Side-chain swaps in a minibinder designed against a 4Fe-4S ferredoxin

The starting design was an 80-residue helical minibinder that rested against a 4Fe-4S ferredoxin from Bacillota, mainly through its second and third helices. All structures and binding effects described here were computed, and none was measured.

Target sequence: MVGHSELKDRSEATTSTADQDQRFSVERWATARGSWTLFPELCKGCGLCIERCPVDVIKWSPELGAYGTNRVTVKAEGCITCKICAYYCPDAAISVTVR

Starting design: GPPLDWREARSEEDMRAFAREILGPEGFSDREIDMAAAFILIYREDREIFLYVRRRLREKGMDRHYRMIDIVLRAFDAAQ

Folding the sequences together gives this model.
Amino acid sequence: MVGHSELKDRSEATTSTADQDQRFSVERWATARGSWTLFPELCKGCGLCIERCPVDVIKWSPELGAYGTNRVTVKAEGCITCKICAYYCPDAAISVTVR
Amino acid sequence: GPPLDWREARSEEDMRAFAREILGPEGFSDREIDMAAAFILIYREDREIFLYVRRRLREKGMDRHYRMIDIVLRAFDAAQ
Repeated sequence: MVGHSELKDRSEATTSTADQDQRFSVERWATARGSWTLFPELCKGCGLCIERCPVDVIKWSPELGAYGTNRVTVKAEGCITCKICAYYCPDAAISVTVR
Repeated sequence: GPPLDWREARSEEDMRAFAREILGPEGFSDREIDMAAAFILIYREDREIFLYVRRRLREKGMDRHYRMIDIVLRAFDAAQ
């Protein structure tokens, strides 16, 4: 199944304003109504977004974050783009965009 | 009848006015109003998702977000 490989595979994305492209990693998933974006270097593995997600689509990633801490990922196909996870993230590691 | 603005809104900006009208007096912030406006714009014709989310928010003890969704549902249903 290859129809949604563009963003679902954790491809790098770039920002042109904060840091150089190569320095600031972005992982973005397409959701039904927008996108769910993680900045992995900012995620401290607190798990708050997992607990607060009303549809329970945020989970621990099999990949470790910086310095061996846990990090999160998303089952984007179930995300309803409610933005609650971004609202609660203490490290601003999550951005949710509605299109 | 139902609130005219929420059925006819086509952008987050238009929906924000409706959301501010029903949530602003309850003390919700502009950030929370923006969240609600976006969600209403997407799902206003899907009452079941609002009911599901409200139940989940209550189960998780998220009283403030529960109240926000509850107010929206009441605005949809208020003899309108």

From binder helix 2, Arg31, Glu32 and Met35 gathered around target Tyr87, Phe39 and Tyr43 met the target loop containing Ile80, and Ile42 touched target Arg33 and Val98. From helix 3, Arg56 and Lys60 reached the target stretch between Glu51 and Asp56. Binder Met62 and His65, the latter in helix 4, lay against target Tyr88. Each mutant was made from the running best and compared with it.

Swapping binder Ile42 to Phe ranked far worse. The ring touched target Arg33 and Val98, as isoleucine had, while binder His65 lost contact with target Ile84. These contacts did little to explain the drop, although the ring may have been too bulky for the site.

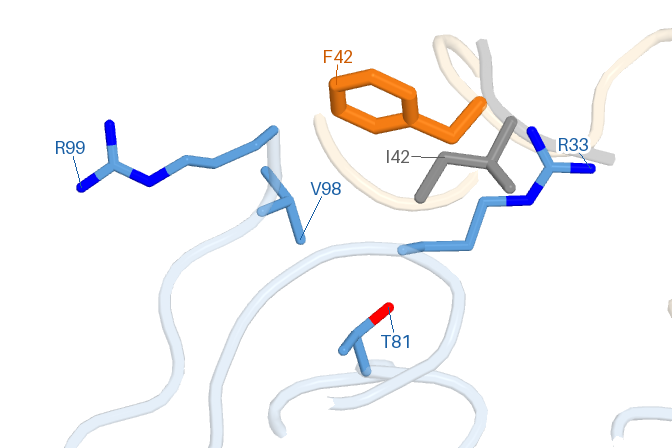
Ile42 to Phe near target Arg33, Val98 and Arg99, with the old side chain in gray, the new one in orange and target residues in blue. Dashes in these pictures mark polar contacts in a single prediction; only those that persist from model to model count as bonds in the text.

With binder Arg56 changed to Ile, the modelled interface deteriorated sharply. Arginine had formed a salt bridge with target Asp56 and a hydrogen bond to the backbone of Pro54. Isoleucine, which can form neither, kept only the nonpolar contact with the proline, suggesting that the charged tip mattered on this loop.

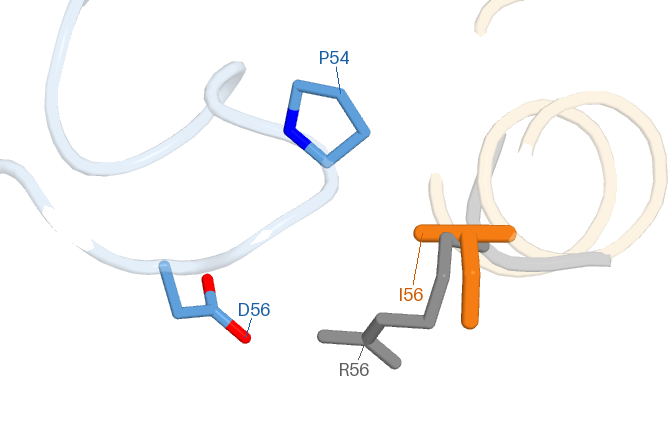
Arg56 to Ile, shown with target Pro54 and Asp56.

The swap of binder Met35 to Phe was predicted to be severely damaging. Methionine had lain across target Lys83, Ile84 and Tyr87, whereas phenylalanine reached only Ile84. Binder Arg31 and Glu32 also lost their hydrogen bonds to target Ala86 and Tyr87, so the rigid ring probably disturbed the fit of this part of helix 2.

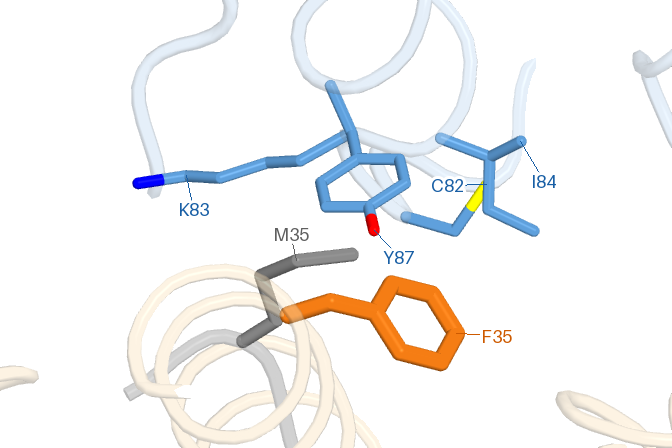
Met35 to Phe beside target Lys83, Ile84 and Tyr87.

Changing binder Ile42 to Val was predicted to be tolerated, with no clear gain, and the starting design remained the running best. The shorter branched side chain retained target Arg33 and gave up Val98, apparently at little cost. Binder His65 again parted from target Ile84, making that loss an unlikely cause of the poor result with Phe42.

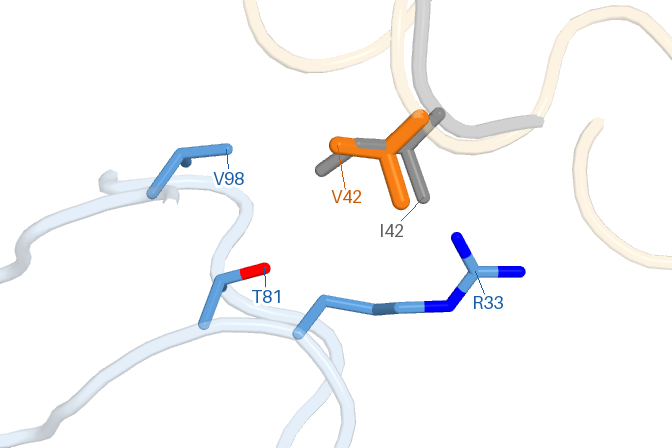
Ile42 to Val, with target Arg33, Thr81 and Val98.

A mutant carrying binder Lys60 to Tyr was much less likely to bind, by the model. Lysine had hydrogen-bonded to the backbone of target Glu51, touched Arg52 and paired with Asp56. The mutant could not be placed reliably on the target, so its contacts were unknown, but a neutral ring could not have supplied the salt bridge.

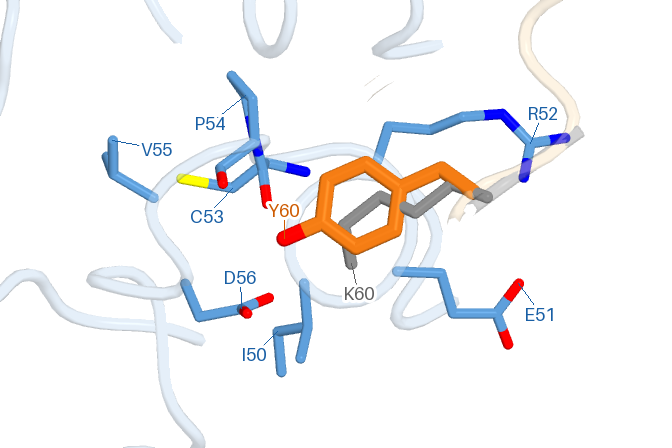
Lys60 to Tyr, with the mutant laid onto the earlier design's pose near target Glu51, Arg52 and Asp56.

In binder helix 1, Glu12 to Lys ranked worse. Glutamate had only grazed target Lys83, and lysine instead brushed Val98. Such faint contacts explained little, though replacing a negative charge with a positive one near Lys83 may have been unfavorable.

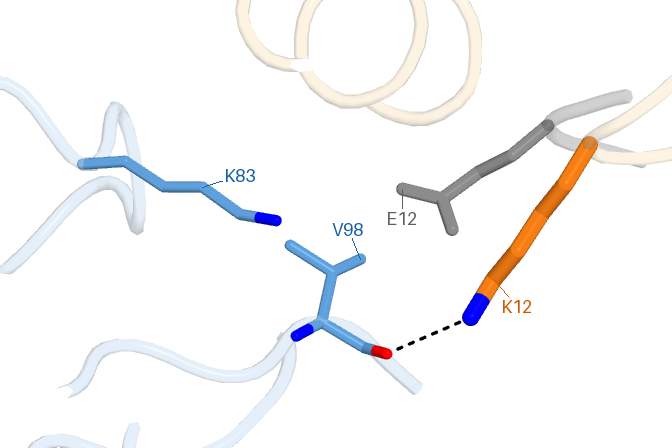
Glu12 to Lys, shown with target Lys83 and Val98.

When binder Ile42 was changed to Asp, the modelled interface deteriorated. Aspartate stayed against target Arg33 and gained a hydrogen bond to it through the binder backbone, but lost Val98 and formed no salt bridge. Since valine had shed Val98 harmlessly, the likelier problem was a charge at a site suited to a modest hydrophobic group.

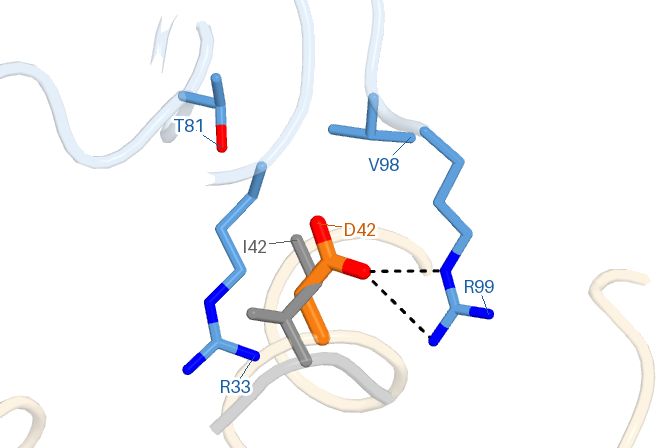
Ile42 to Asp near target Arg33, Val98 and Arg99.

Replacing binder Glu12 with Gly was predicted to be damaging. The marginal contact with target Lys83 disappeared and nothing lasting replaced it. Both swaps here had removed the negative charge, which hinted at a useful attraction to Lys83, although glycine may also have destabilized helix 1.

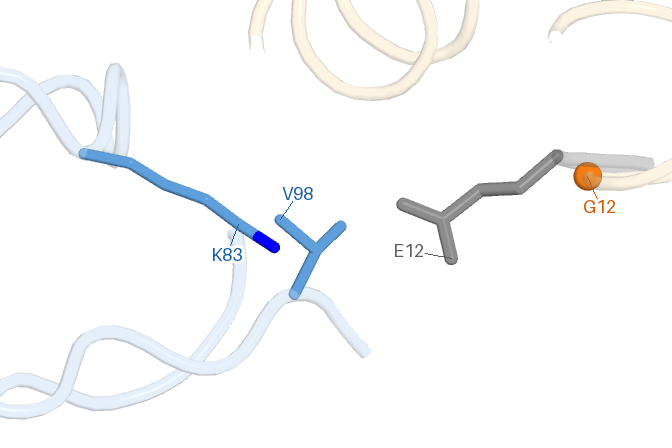
Glu12 to Gly, with target Lys83 and Val98.

The swap of binder His65 to Ile ranked better, and this mutant became the running best. Histidine had touched target Ile84, Tyr87 and Tyr88 and hydrogen-bonded to Tyr88. Isoleucine kept only nonpolar contact with the tyrosines. Elsewhere, binder Glu12 formed a salt bridge with target Lys83, and binder Arg31 added a hydrogen bond to the backbone of Tyr87. An aliphatic group may have suited the aromatic patch better and let the binder settle more closely.

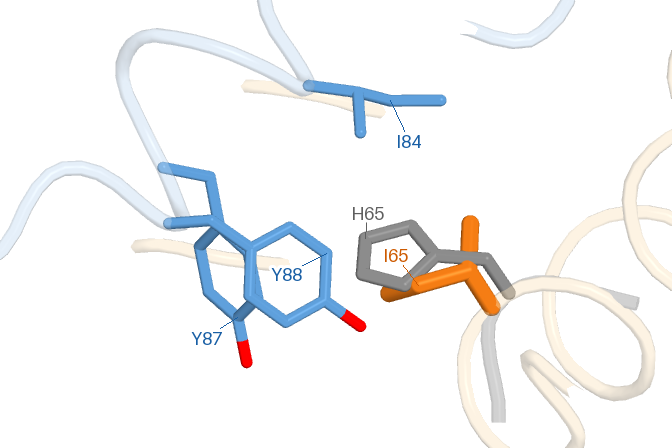
His65 to Ile against target Ile84, Tyr87 and Tyr88.

Exchanging binder Ile65 for Leu left the modelled interface about as good as before. Leucine met both target tyrosines and also reached Ile84, with no evident benefit. Hydrophobic character seemed to count for more than the pattern of branching, and Ile65 was retained.

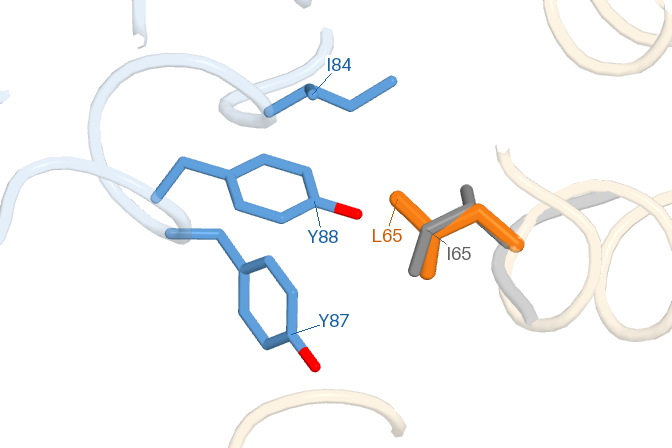
Ile65 to Leu beside target Ile84, Tyr87 and Tyr88.

With binder Lys60 changed to His, the design was less likely to bind, by the model. Histidine preserved the hydrogen bond to the backbone of target Glu51 but not the salt bridge to Asp56, and binder Ile65 slipped away from target Tyr88. Together with the tyrosine mutant, this suggested a preference for a long, positively charged side chain.

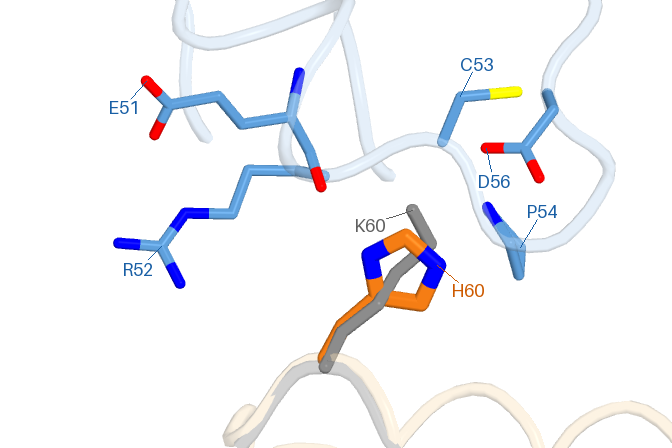
Lys60 to His near target Glu51, Arg52 and Asp56.

Swapping binder Met35 to Trp ranked far worse. Tryptophan maintained the contacts with target Lys83, Ile84 and Tyr87 and even hydrogen-bonded to the backbone of Cys82. However, the bonds from binder Arg31 to target Ala86 and from binder Glu32 to target Tyr87 broke, as they had with Phe35, and binder Phe39 left target Ile80. Both rings appeared to displace neighbors that flexible methionine accommodated.

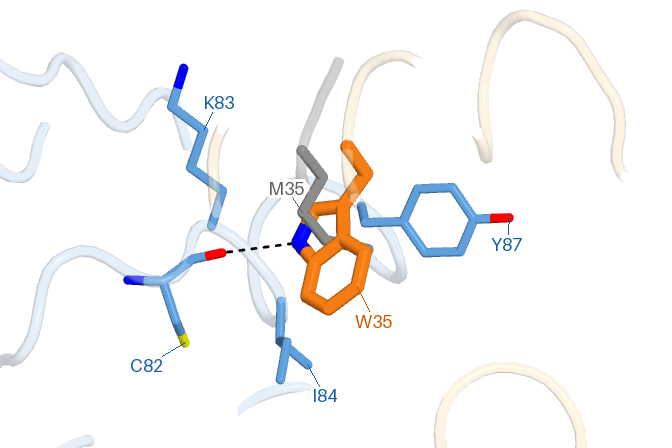
Met35 to Trp, with target Cys82, Lys83, Ile84 and Tyr87.

The swap of binder Arg31 to Val was predicted to be tolerated, though it did not displace the running best. Valine still leaned on target Tyr87 but could not reproduce the hydrogen bonds to the backbone of Ala86 and Tyr87. Those bonds therefore seemed dispensable, and their disruption was probably not the whole explanation for the Met35 mutants.

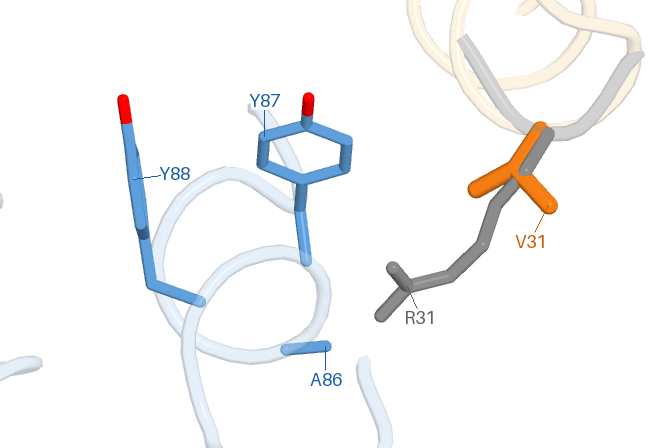
Arg31 to Val beside target Ala86, Tyr87 and Tyr88.

Changing binder Tyr43 to Phe made little difference to the ranking and was not carried forward. Tyrosine had touched target Arg33 and Ile80 and hydrogen-bonded to the Ile80 backbone, whereas phenylalanine, lacking the hydroxyl, made no persistent contact. Other contacts shifted along helix 2, where binder Asp34 paired with target Lys83 and binder Ala38 and Phe39 reached target Cys82 and Ile84, respectively. These gains may have offset the losses.

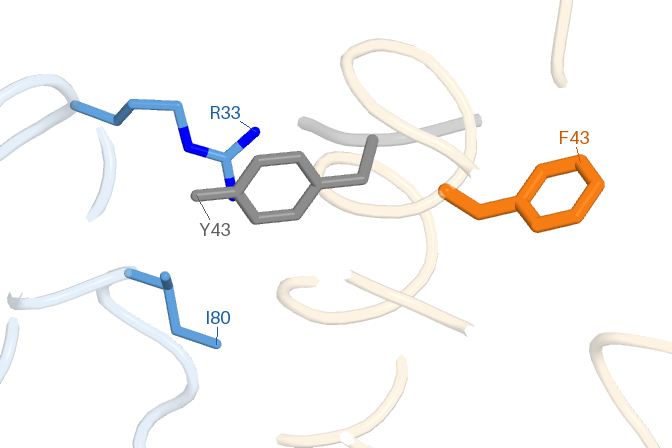
Tyr43 to Phe, shown with target Arg33 and Ile80.

A mutant with binder Ala38 swapped to Ser was about equally likely to bind, by the model, and Ala38 was kept. Both small side chains lay against target Lys83, and serine added a hydrogen bond to it. That bond may merely have replaced ones that the groups could make with water.

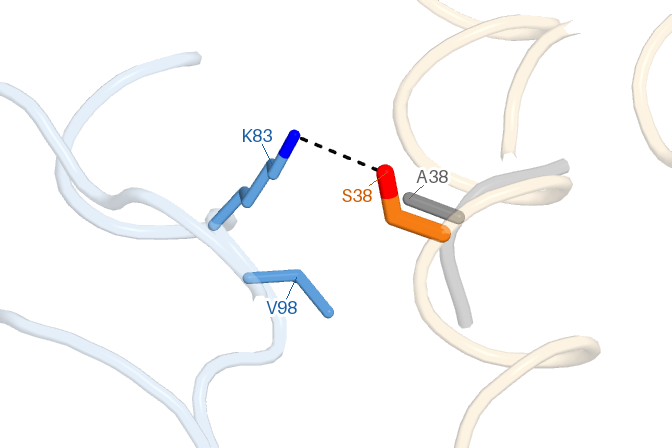
Ala38 to Ser near target Lys83 and Val98.

Swapping binder Met15 to Arg was predicted to be advantageous and gave a new running best. Methionine, in helix 1, had made no stable contact, whereas arginine hydrogen-bonded to the backbone of Arg99, the last target residue. Binder Glu12 gained contact with target Val98, and binder Asp34 formed a salt bridge with target Lys83. In exchange, binder Phe39 left target Ile80, binder Ile42 left target Val98, and binder Tyr43 lost its bond to the Ile80 backbone. The long hydrogen-bond donor plausibly helped by tethering helix 1 to the end of the target chain.

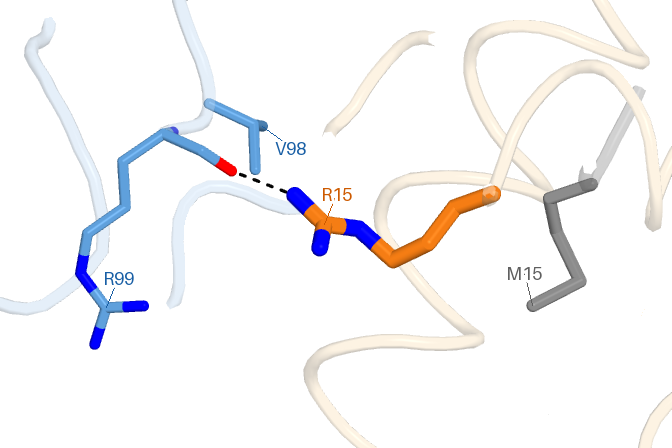
Met15 to Arg, with target Val98 and Arg99.

The best design overall carried His65 to Ile and Met15 to Arg. It ranked far better than the start, and its interface was predicted with confidence.

Final design: GPPLDWREARSEEDRRAFAREILGPEGFSDREIDMAAAFILIYREDREIFLYVRRRLREKGMDRIYRMIDIVLRAFDAAQ

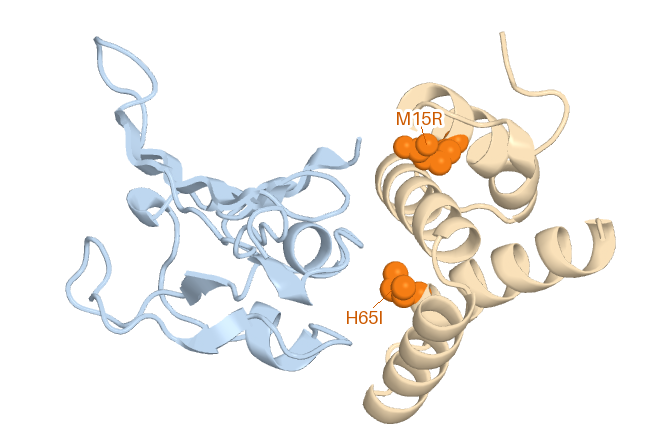
The whole final complex, with the target in pale blue, the binder in pale orange and the side chains that differed from the start as orange spheres.

Taken together, the predictions favored nonpolar contact with the target surface formed by Ile84, Tyr87 and Tyr88, supplied by a flexible methionine at binder position 35 and isoleucine or leucine at 65. Beside target Arg33, they favored a compact hydrophobic residue, isoleucine or valine, at binder position 42. Around these sites they preferred long, positively charged side chains at binder positions 56 and 60, facing target Asp56 and the nearby backbone, glutamate at 12, facing target Lys83, and arginine at 15, reaching the backbone of target Arg99.

Binder positions 31, 38 and 43 accepted the swaps tried, so hydrogen bonds there appeared optional. The predictions argued against aromatic rings at binder positions 35, 42 and 60, aspartate at 42, and removal of the native charge at 12, 56 or 60.